The target was a DUF4160 domain-containing protein from Anaerovibrio.

Target sequence: MPTVIKLGAYTIFIWTNDHEPVHVHVCKGSPHENATKIMVPADGSPYVEHNKDKIPNKDMKTILRWIAQNKGRIYLMWYRIHQD

Starting antibody Fv, with VH and VL each numbered sequentially: VH: EVKLHQSGAELVNPGASVKISCKAPGYNLTLYVIEWVKQRPGHGLEWIGEILPEVGITNYNEKFKDKATFTADTSSNTAYMQLSSLTSDDSAVYYCAKNTRIYWGQGTTVTVSS VL: DIELTQSPSSMYASLGERVTITCKASQDANLPINWFQQKPGKSPKTLIYHGSSLKDGVPSRFSGSGSGQDYSLIISSLEFEDMGIYYCLQLNFEHLTFGGGTKLELK

Co-folded model of the target and the binder:
């Protein structure tokens, strides 16, 4: 299960056995199955699918901004992980 | 087994440009991340960069961003790399590769004369 | 940038020997490592992807292991057709990075 990046106390990651639509997960500490899920559409801004990890609104804004600024590299990483 | 087919060898003058093609029969390469790699005799492999045509995203190794340009043509299902302002340091074998399971092309030898 | 250091740069081994080739990443990015083989005049051939997944058609004597910064390619019992140059490749967030290669020759 690959880690995309650590952003402060948060880990933004992609599961190796996941499916489209393109998304990332966010948690504090180690990746786990109830991590917050953020959708990363090709057209438009990233948005929160669910926030089961209850990430505070202030931190969520920072995370969403980072994901938006890094969408291209997230797509490249997604397709590198999930092809063939 | 997926096989990537590249255009043939090129012998070119210094300062010229060359465009290398990469395609796979039965696959639309524009739906995949395509990697481009340089190999010089006696040197290792150097990553030039990658393209994901479906989303219109490129990522260049900083070393090559003024040397290489990636494009793709959806009507022919072909990826391309153009190398510009060629010098003797550009003489190498160039490979395309399909990401994740890394299927490699046969290589295209570019020789810059004089 | 992440650097990959392969060891050894070259080696000799006998048929039937267990061969281990190592690849050390300069950073722990927790990212996939691929291993591939290249024979003289031929294009690269992927053996192992995502650290330990064997590509279809590759003999089961090949395996990959490791995590963090330390990775290995293992050939359990060397065969004649295994001569060539072996490379590791790391697929990081910003870059693909290649190891320097390990030339494997018959003793």
């Amino acid at each position: 299960m690959p880690t995309v990046i650590k952003l402060g106390a948060y880990t933004i990651f992609i599961w190796t056995n996941d499916h489209e639509p393109v998304h990332v997960h966010v948690c504090k500490g180690s990746p786990h199955e109830n991590a917050t899920k953020i959708m990363v559409p090709a057209d438009g801004s990233p948005y929160v699918e669910h926030n089961k990890d209850k990430i505070p609104n202030k931190d969520m804004k920072t995370i969403l901004r980072w994901i938006a600024q890094n969408k291209g590299r997230i797509y490249l990483m997604w397709y590198r992980i999930h092809q063939d | 087994e997926v096989k990537l087919h590249q255009s043939g060898a090129e012998l070119v003058n210094p300062g010229a440009s060359v465009k290398i093609s990469c395609k796979a029969p039965g696959y639309n390469l524009t739906l995949y991340v395509i990697e481009w790699v340089k190999q010089r005799p006696g040197h290792g492999l150097e990553w030039i960069g990658e393209i994901l045509p479906e989303v219109g995203i490129t990522n260049y190794n900083e070393k090559f961003k003024d040397k290489a340009t990636f494009t793709a043509d959806t009507s022919s299902n072909t990826a391309y790399m153009q190398l510009s302002s060629l010098t003797s340091d550009d003489s190498a074998v160039y490979y395309c590769a399909k990401n994740t399971r890394i299927y490699w092309g046969q290589g295209t030898t570019v020789t810059v004369s004089s | 940038d992440i650097e990959l250091t392969q060891s050894p740069s070259s080696m000799y081994a006998s048929l039937g020997e267990r061969v281990t080739i190592t690849c050390k990443a300069s950073q722990d990015a927790n990212l996939p490592i691929n291993w591939f083989q290249q024979k003289p005049g031929k294009s690269p051939k992927t053996l192992i992807y995502h650290g330990s997944s064997l590509k279809d058609g590759v003999p089961s004597r090949f395996s990959g292991s490791g995590s963090g910064q330390d990775y290995s390619l293992i050939i359990s019992s060397l065969e004649f057709e295994d001569m060539g140059i072996y490379y590791c490749l790391q697929l990081n967030f910003e870059h693909l990075t290649f190891g320097g290669g390990t030339k494997l020759e018959l003793k």

Every structure and binding outcome here was computed from a predicted interface, not measured.

## Variant 1

VL Phe93→Arg and VL Glu94→Lys replaced a ring lying against target Trp66, Arg73, Ile74 and Met77, and an acid touching target Arg73. Predicted binding deteriorated versus the starting Fv, which remained the working design. The variant could not be placed reliably. Two positive charges probably suited this hydrophobic, arginine-bearing patch poorly.

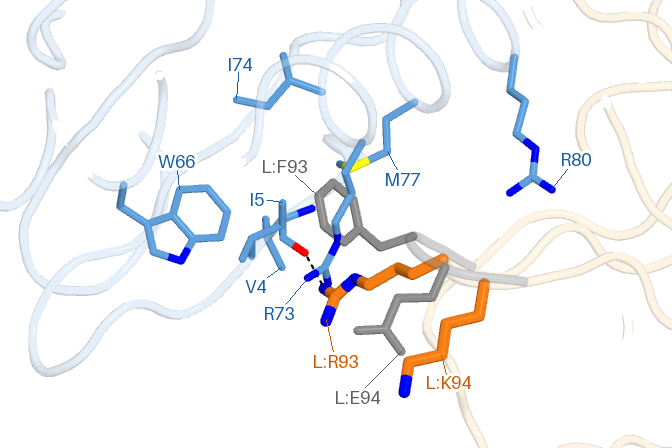
VL Phe93→Arg and Glu94→Lys near target Trp66, Arg73 and Met77, with old side chains gray, new ones orange and target residues blue. Each close-up shows one of several predicted models, with close polar atoms joined by dashes; a bond that most other predictions lack is treated as absent in the text.

## Variant 2

VL Asn92→Gln altered a residue whose backbone hydrogen-bonded to target Arg80, while VL Phe93→Thr removed the same ring. With both in place, predicted binding fell, and they were discarded. No dependable complex emerged. Threonine may have been too small to cover the hydrophobic patch.

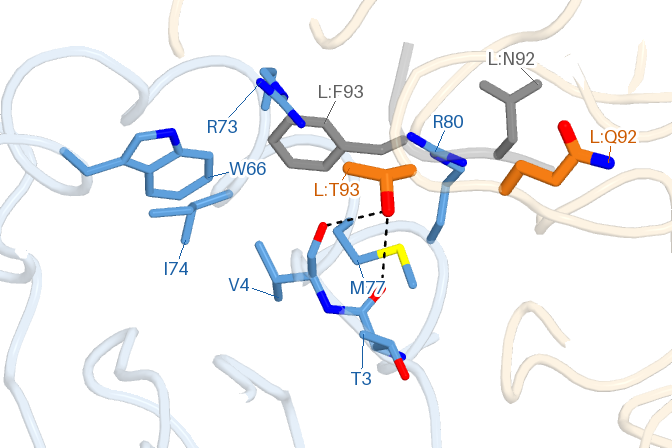
VL Asn92→Gln and Phe93→Thr near target Met77 and Arg80.

## Variant 3

VH Thr100→Asp changed a residue hydrogen-bonded to the backbone of target Gln83, and VL Phe93→Tyr added a hydroxyl to the ring. The binder's hold was predicted to loosen, so neither was kept. The binding geometry was uncertain, but burying either new polar group could have been costly.

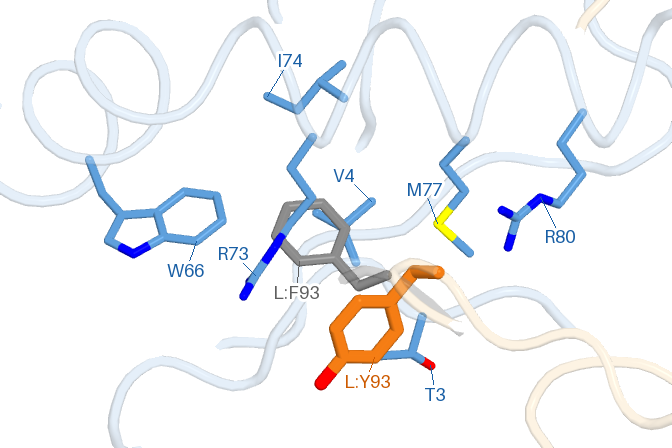
VL Phe93→Tyr near target Trp66, Ile74 and Met77.

## Variant 4

VH Thr100→His changed the same neighbor of target Gln83, alongside VH Tyr103→Phe at a position grazing target Asp84. Predicted affinity went down, and the pair was dropped. No trustworthy arrangement was found. Both variants lacking VH Thr100 had lost ground, suggesting a preference for threonine, although neither isolated it.

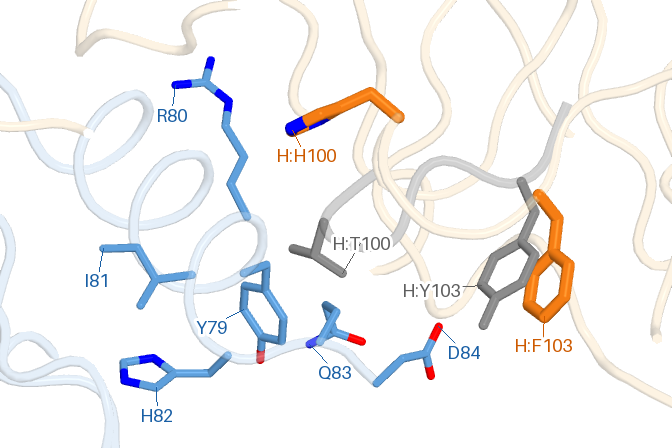
VH Thr100→His and Tyr103→Phe, laid onto the earlier design's pose, near target Gln83 and Asp84.

## Variant 5

VH Leu52→Gly removed a side chain resting against target Tyr75 and Tyr79. Predicted binding held steady, and the working design retained leucine. Glycine only brushed target Leu76, which VH Asn59 no longer contacted. However, VH Pro53 now met target Tyr79, perhaps compensating.

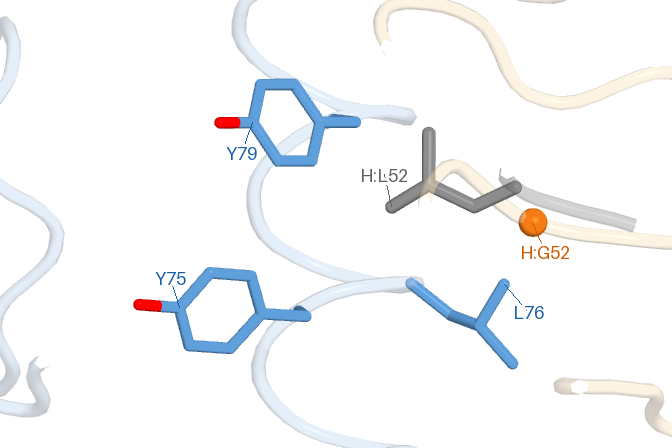
VH Leu52→Gly near target Tyr75, Leu76 and Tyr79.

## Variant 6

VH Arg101→Phe and VL Asn30→Lys changed residues that skimmed the target's ends, at Gln83 and Asp84 and at Met1 and Pro2, respectively. With both in place, predicted binding stayed level, and neither was adopted. Phenylalanine found no lasting partner, while lysine lay against target Val4. Such peripheral contacts may have counted for little.

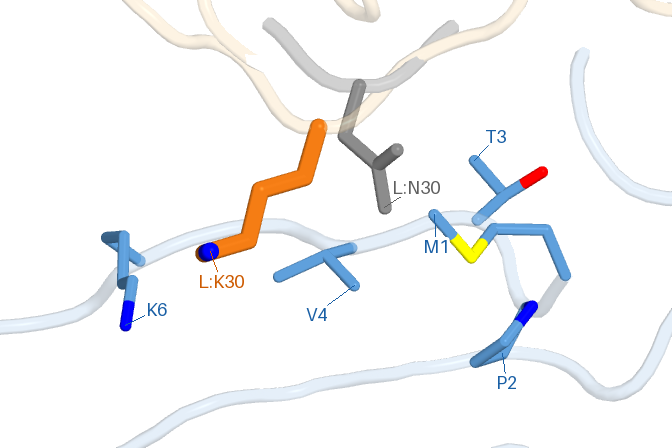
VL Asn30→Lys near target Met1, Pro2 and Val4.

## Variant 7

VL Phe93→Trp enlarged the ring beside target Trp66, Arg73, Ile74 and Met77. The modelled hold was about unchanged, so phenylalanine stayed. Tryptophan contacted target Val4, Ile5, Ile74 and Met77 and hydrogen-bonded to the Val4 backbone, apparently exchanging one set of interactions for a comparable one.

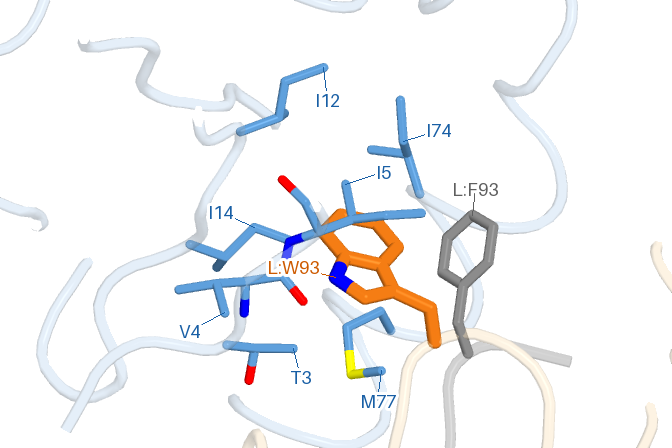
VL Phe93→Trp near target Val4, Ile5, Ile74 and Met77.

## Variant 8

VH Leu29→Ser and VL Pro32→Leu replaced residues without persistent target contacts. Predicted affinity went up, and both entered the working design.

Serine remained uninvolved, but leucine reached target Pro2 and Ile81. VH Leu31 gained contact with target Tyr79, and VL Leu91 took over from VL Asn92 in bonding to target Arg80. Contacts of VH Tyr32 with target Gln83 and VL Phe93 with target Trp66 were lost. Added hydrophobic burial was a plausible cause, though the replacements were not tested separately.

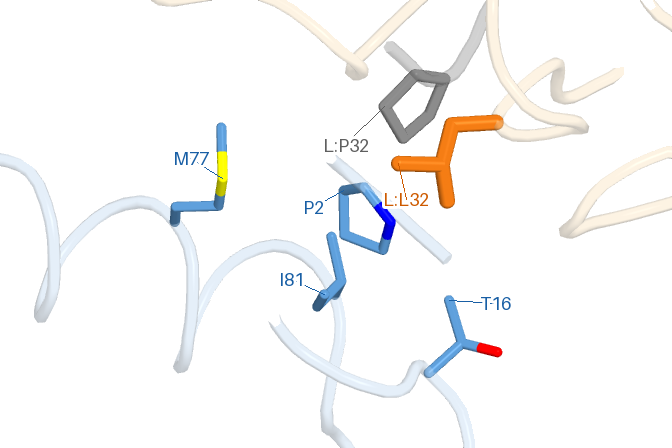
VL Pro32→Leu near target Pro2, Thr16 and Ile81.

## Variant 9

VH Leu31→Tyr changed the new neighbor of target Tyr79, while VL Ser53→Asn changed a residue with no regular target partner. Predicted binding improved over the working design, and both were carried forward. Tyrosine still met target Tyr79, and asparagine made no stable contact. Pairing two aromatic rings may have helped.

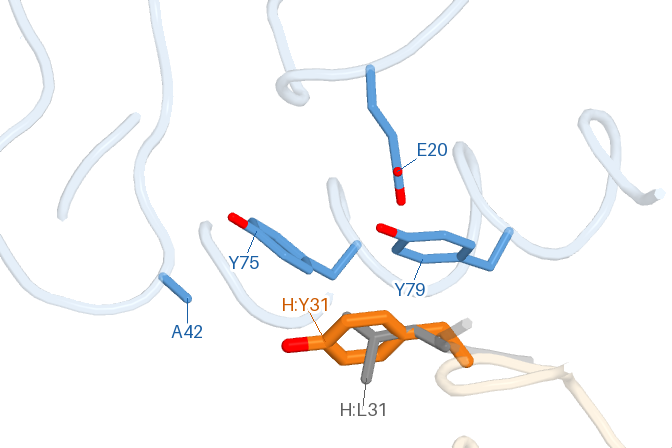
VH Leu31→Tyr near target Ala42 and Tyr79.

## Variant 10

VH Leu52→Ile and VL Leu32→Met replaced one leucine touching target Tyr75 and Tyr79 and another that by now touched target Thr16. With these in place, predicted binding fell, so both leucines stayed. Isoleucine met target Tyr75 and Leu76, and methionine met target Ile81. Because hydrophobic character was preserved, shape probably mattered.

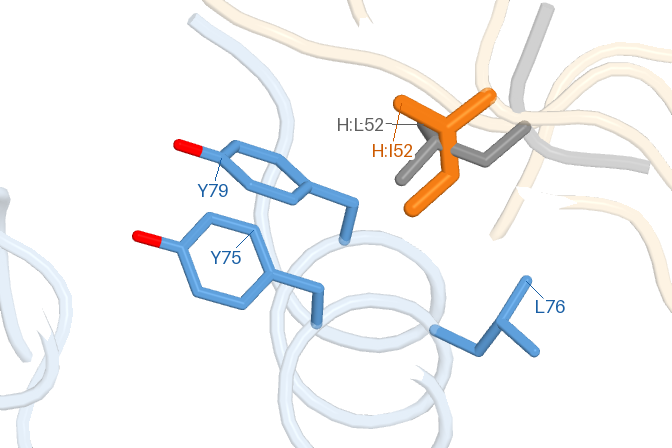
VH Leu52→Ile near target Tyr75, Leu76 and Tyr79.

## Variant 11

VH Tyr31→Ile removed the ring beside target Tyr79, and VH Arg101→Asn replaced a residue then hydrogen-bonded to the target Gln83 backbone. The hold was predicted to loosen, and the variant was set aside. Isoleucine still touched target Tyr79, but asparagine disengaged. Losing the ring or the arginine's bond may have outweighed new contacts between VH Thr100 and target Arg80.

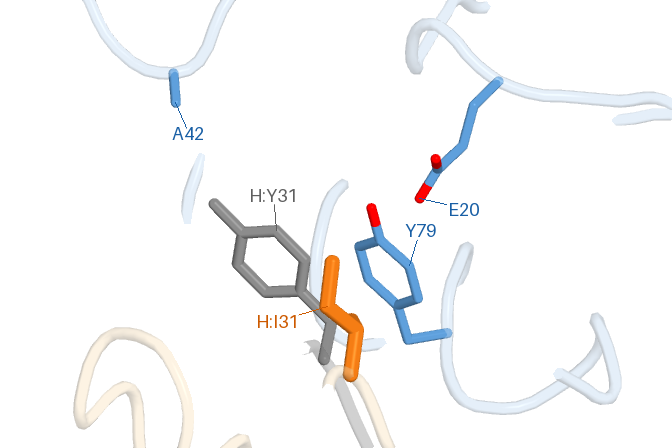
VH Tyr31→Ile near target Ala42 and Tyr79.

## Variant 12

VH Val33→Tyr enlarged a residue nestled among target Leu76, Tyr79 and Arg80, while VH Thr58→Met changed one grazing target Leu76. Predicted affinity went down sharply, and both were rejected. The complex could not be modelled with confidence. Tyrosine likely overfilled the valine's space, although methionine could have contributed.

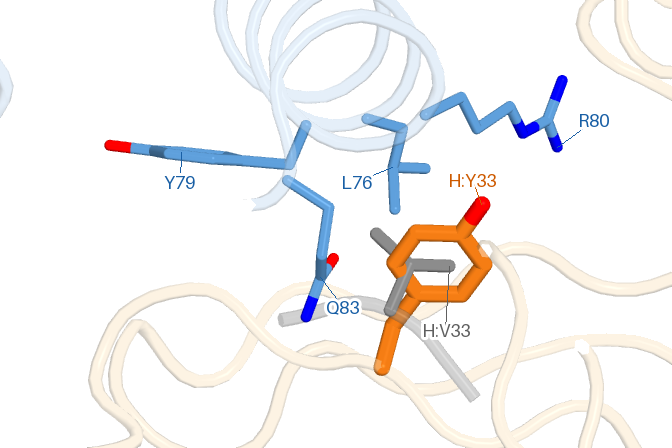
VH Val33→Tyr near target Leu76, Tyr79 and Arg80.

## Variant 13

VH Asn28→Ile altered a marginal contact with target Asp84. It came with VL Leu91→Ser, where leucine lay against target Arg80 and bonded to it through the backbone. Predicted binding held steady, and neither was retained. Isoleucine made no lasting contact, and VH Val33 parted from target Arg80. Serine kept the backbone bond, which perhaps mattered more than side-chain bulk.

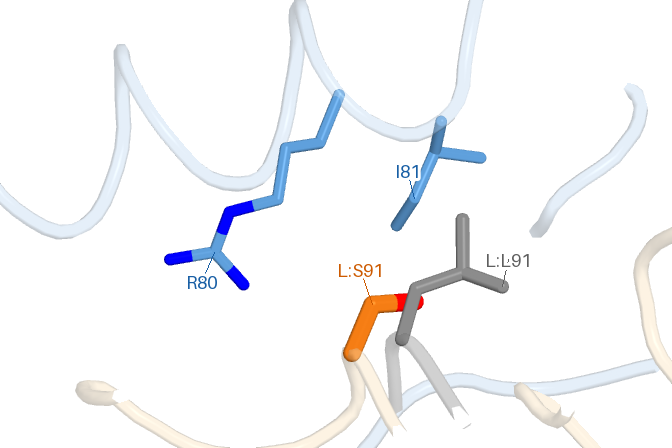
VL Leu91→Ser near target Arg80 and Ile81.

## Variant 14

VH Glu50→Leu removed an acid that touched target Leu76 and formed a salt bridge with target Arg80, while VL Leu31→Phe changed a residue without steady contacts. With both in place, predicted binding fell steeply, and they were discarded.

Leucine still touched target Leu76, whose contact with VH Ile57 gave way to one with VL Glu94. Phenylalanine remained unengaged. The lost salt bridge was the likeliest cause, even though VH Glu35 formed a substitute.

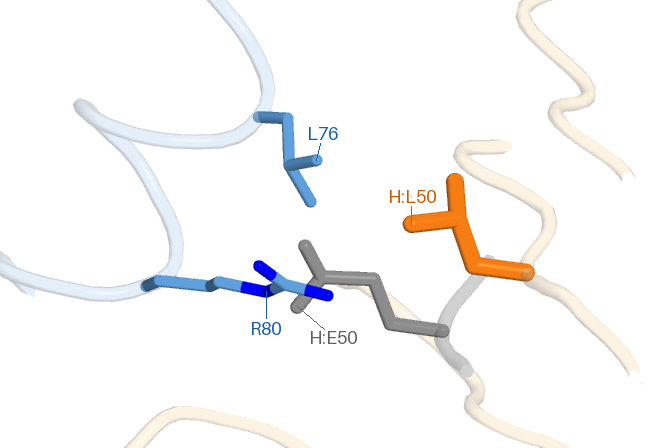
VH Glu50→Leu near target Leu76 and Arg80.

## Variant 15

VH Tyr32→His changed a residue brushing target Gln83, and VL Leu96→Tyr changed one resting against target Arg80. The modelled hold loosened, and neither was kept. Histidine had no consistent partner, while tyrosine still met target Arg80. The contacts did not clearly explain the decline.

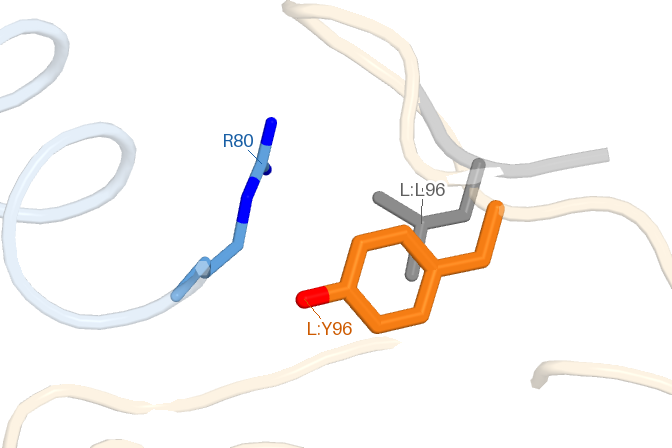
VL Leu96→Tyr near target Arg80.

## Variant 16

VL Asn92→Thr replaced a residue now only lightly touching target Pro2, Thr3 and Met77. Predicted affinity went up, and threonine joined the working design.

Its backbone hydrogen-bonded to target Thr3 and to the backbone of target Val4. VL Leu91 also bonded to target Thr3, and VL Phe93 met target Val4. VH Leu52 displaced VH Val33 as a contact of target Leu76, and VL Glu94 lost its packing against target Arg73. Threonine is beta-branched and favors extended conformations, so it may have aligned the loop with the target's strand.

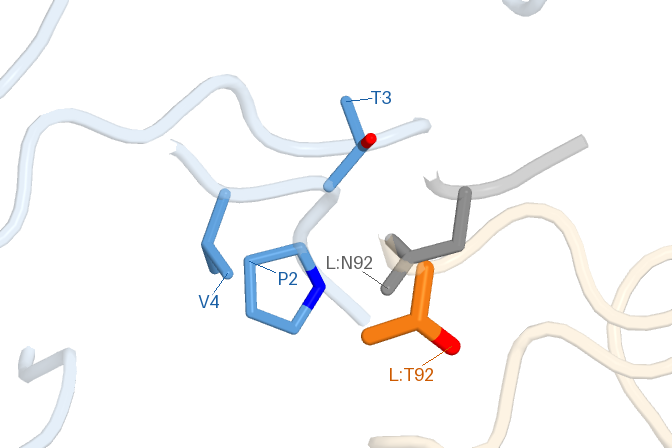
VL Asn92→Thr near target Pro2, Thr3 and Val4.

## Variant 17

VH Ile57→Val shortened a side chain lying against target Gly72 and Leu76. Predicted binding improved over the working design, and valine was adopted. Both contacts persisted, while VL Glu94 gained target Ile5 and VL Asn30 lost target Pro2. Valine may have fitted the helix more easily, but the local contacts revealed no cause.

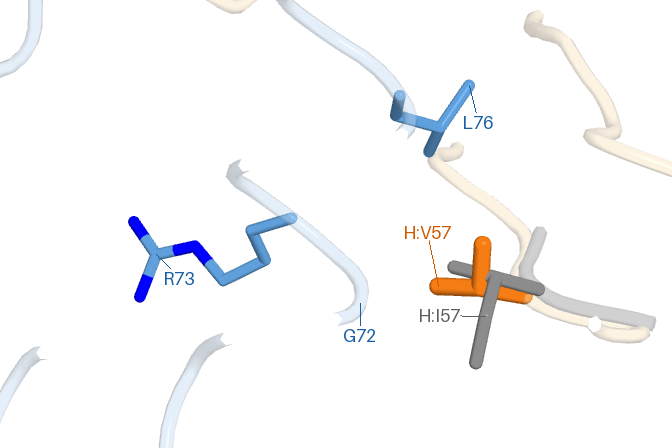
VH Ile57→Val near target Gly72 and Leu76.

## Variant 18

VH Arg101→Ser changed a residue now grazing target Arg80, and VL Leu91→Glu changed one whose backbone bonded to target Thr3. With both in place, predicted binding fell steeply, and neither was kept. Serine lost contact, but glutamate preserved the bond, and VL Asn30 and Leu32 gained target Pro2 and Thr3, respectively. Since serine had been tolerated at VL 91, burying a charge there was a possible cause, as was losing VH Arg101.

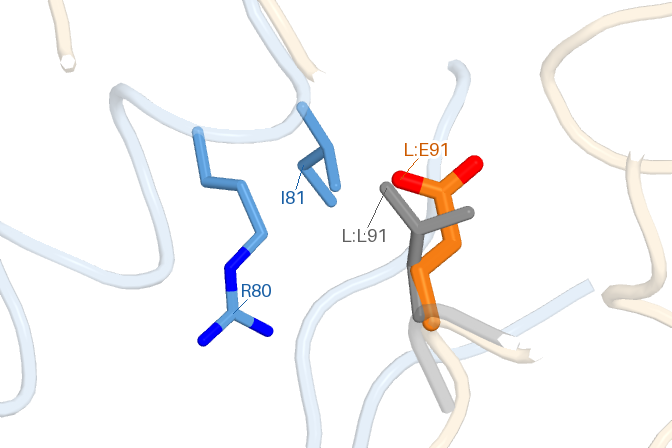
VL Leu91→Glu near target Arg80 and Ile81.

## What the target favored

Variant 17 was the best design, with predicted binding far above the start. It carried VH Leu29→Ser, Leu31→Tyr and Ile57→Val, and VL Pro32→Leu, Ser53→Asn and Asn92→Thr.

Final sequence: VH: EVKLHQSGAELVNPGASVKISCKAPGYNSTYYVIEWVKQRPGHGLEWIGEILPEVGVTNYNEKFKDKATFTADTSSNTAYMQLSSLTSDDSAVYYCAKNTRIYWGQGTTVTVSS VL: DIELTQSPSSMYASLGERVTITCKASQDANLLINWFQQKPGKSPKTLIYHGSNLKDGVPSRFSGSGSGQDYSLIISSLEFEDMGIYYCLQLTFEHLTFGGGTKLELK

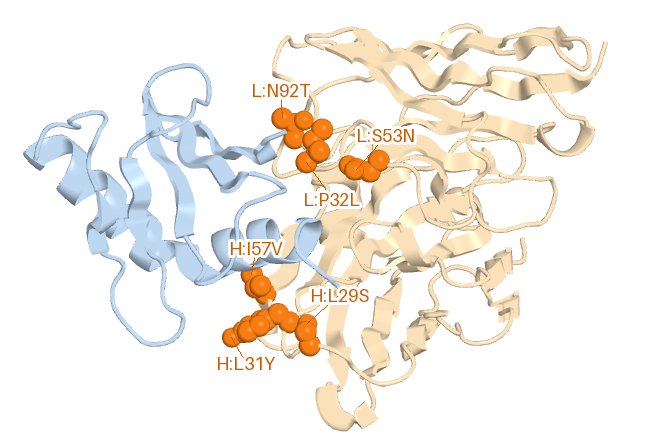
The final complex, with the target pale blue, the binder pale orange and side chains differing from the start as orange spheres.

The predictions favored closely fitted coverage of the target helix from Gly72 to Ile81: an aromatic ring at VH 31, compact valines at VH 33 and 57, and leucine at VH 52, where glycine was also tolerated. Target Arg80 was best served by an acid at VH 50, flanked by VH Thr100 and VL Leu96. Around the target's N-terminal strand, they favored leucine at VL 32, backbone hydrogen bonds from VL Leu91 and Thr92, and phenylalanine or tryptophan at VL 93.

Only VL Thr92 and VH Val57 were isolated as gains, and every loss involved paired replacements. With that caution, the predictions argued against bulk at VH 33, removing the acid at VH 50, replacing VH Thr100, adding an acid at VL 91, and placing positive charges at VL 93 and 94.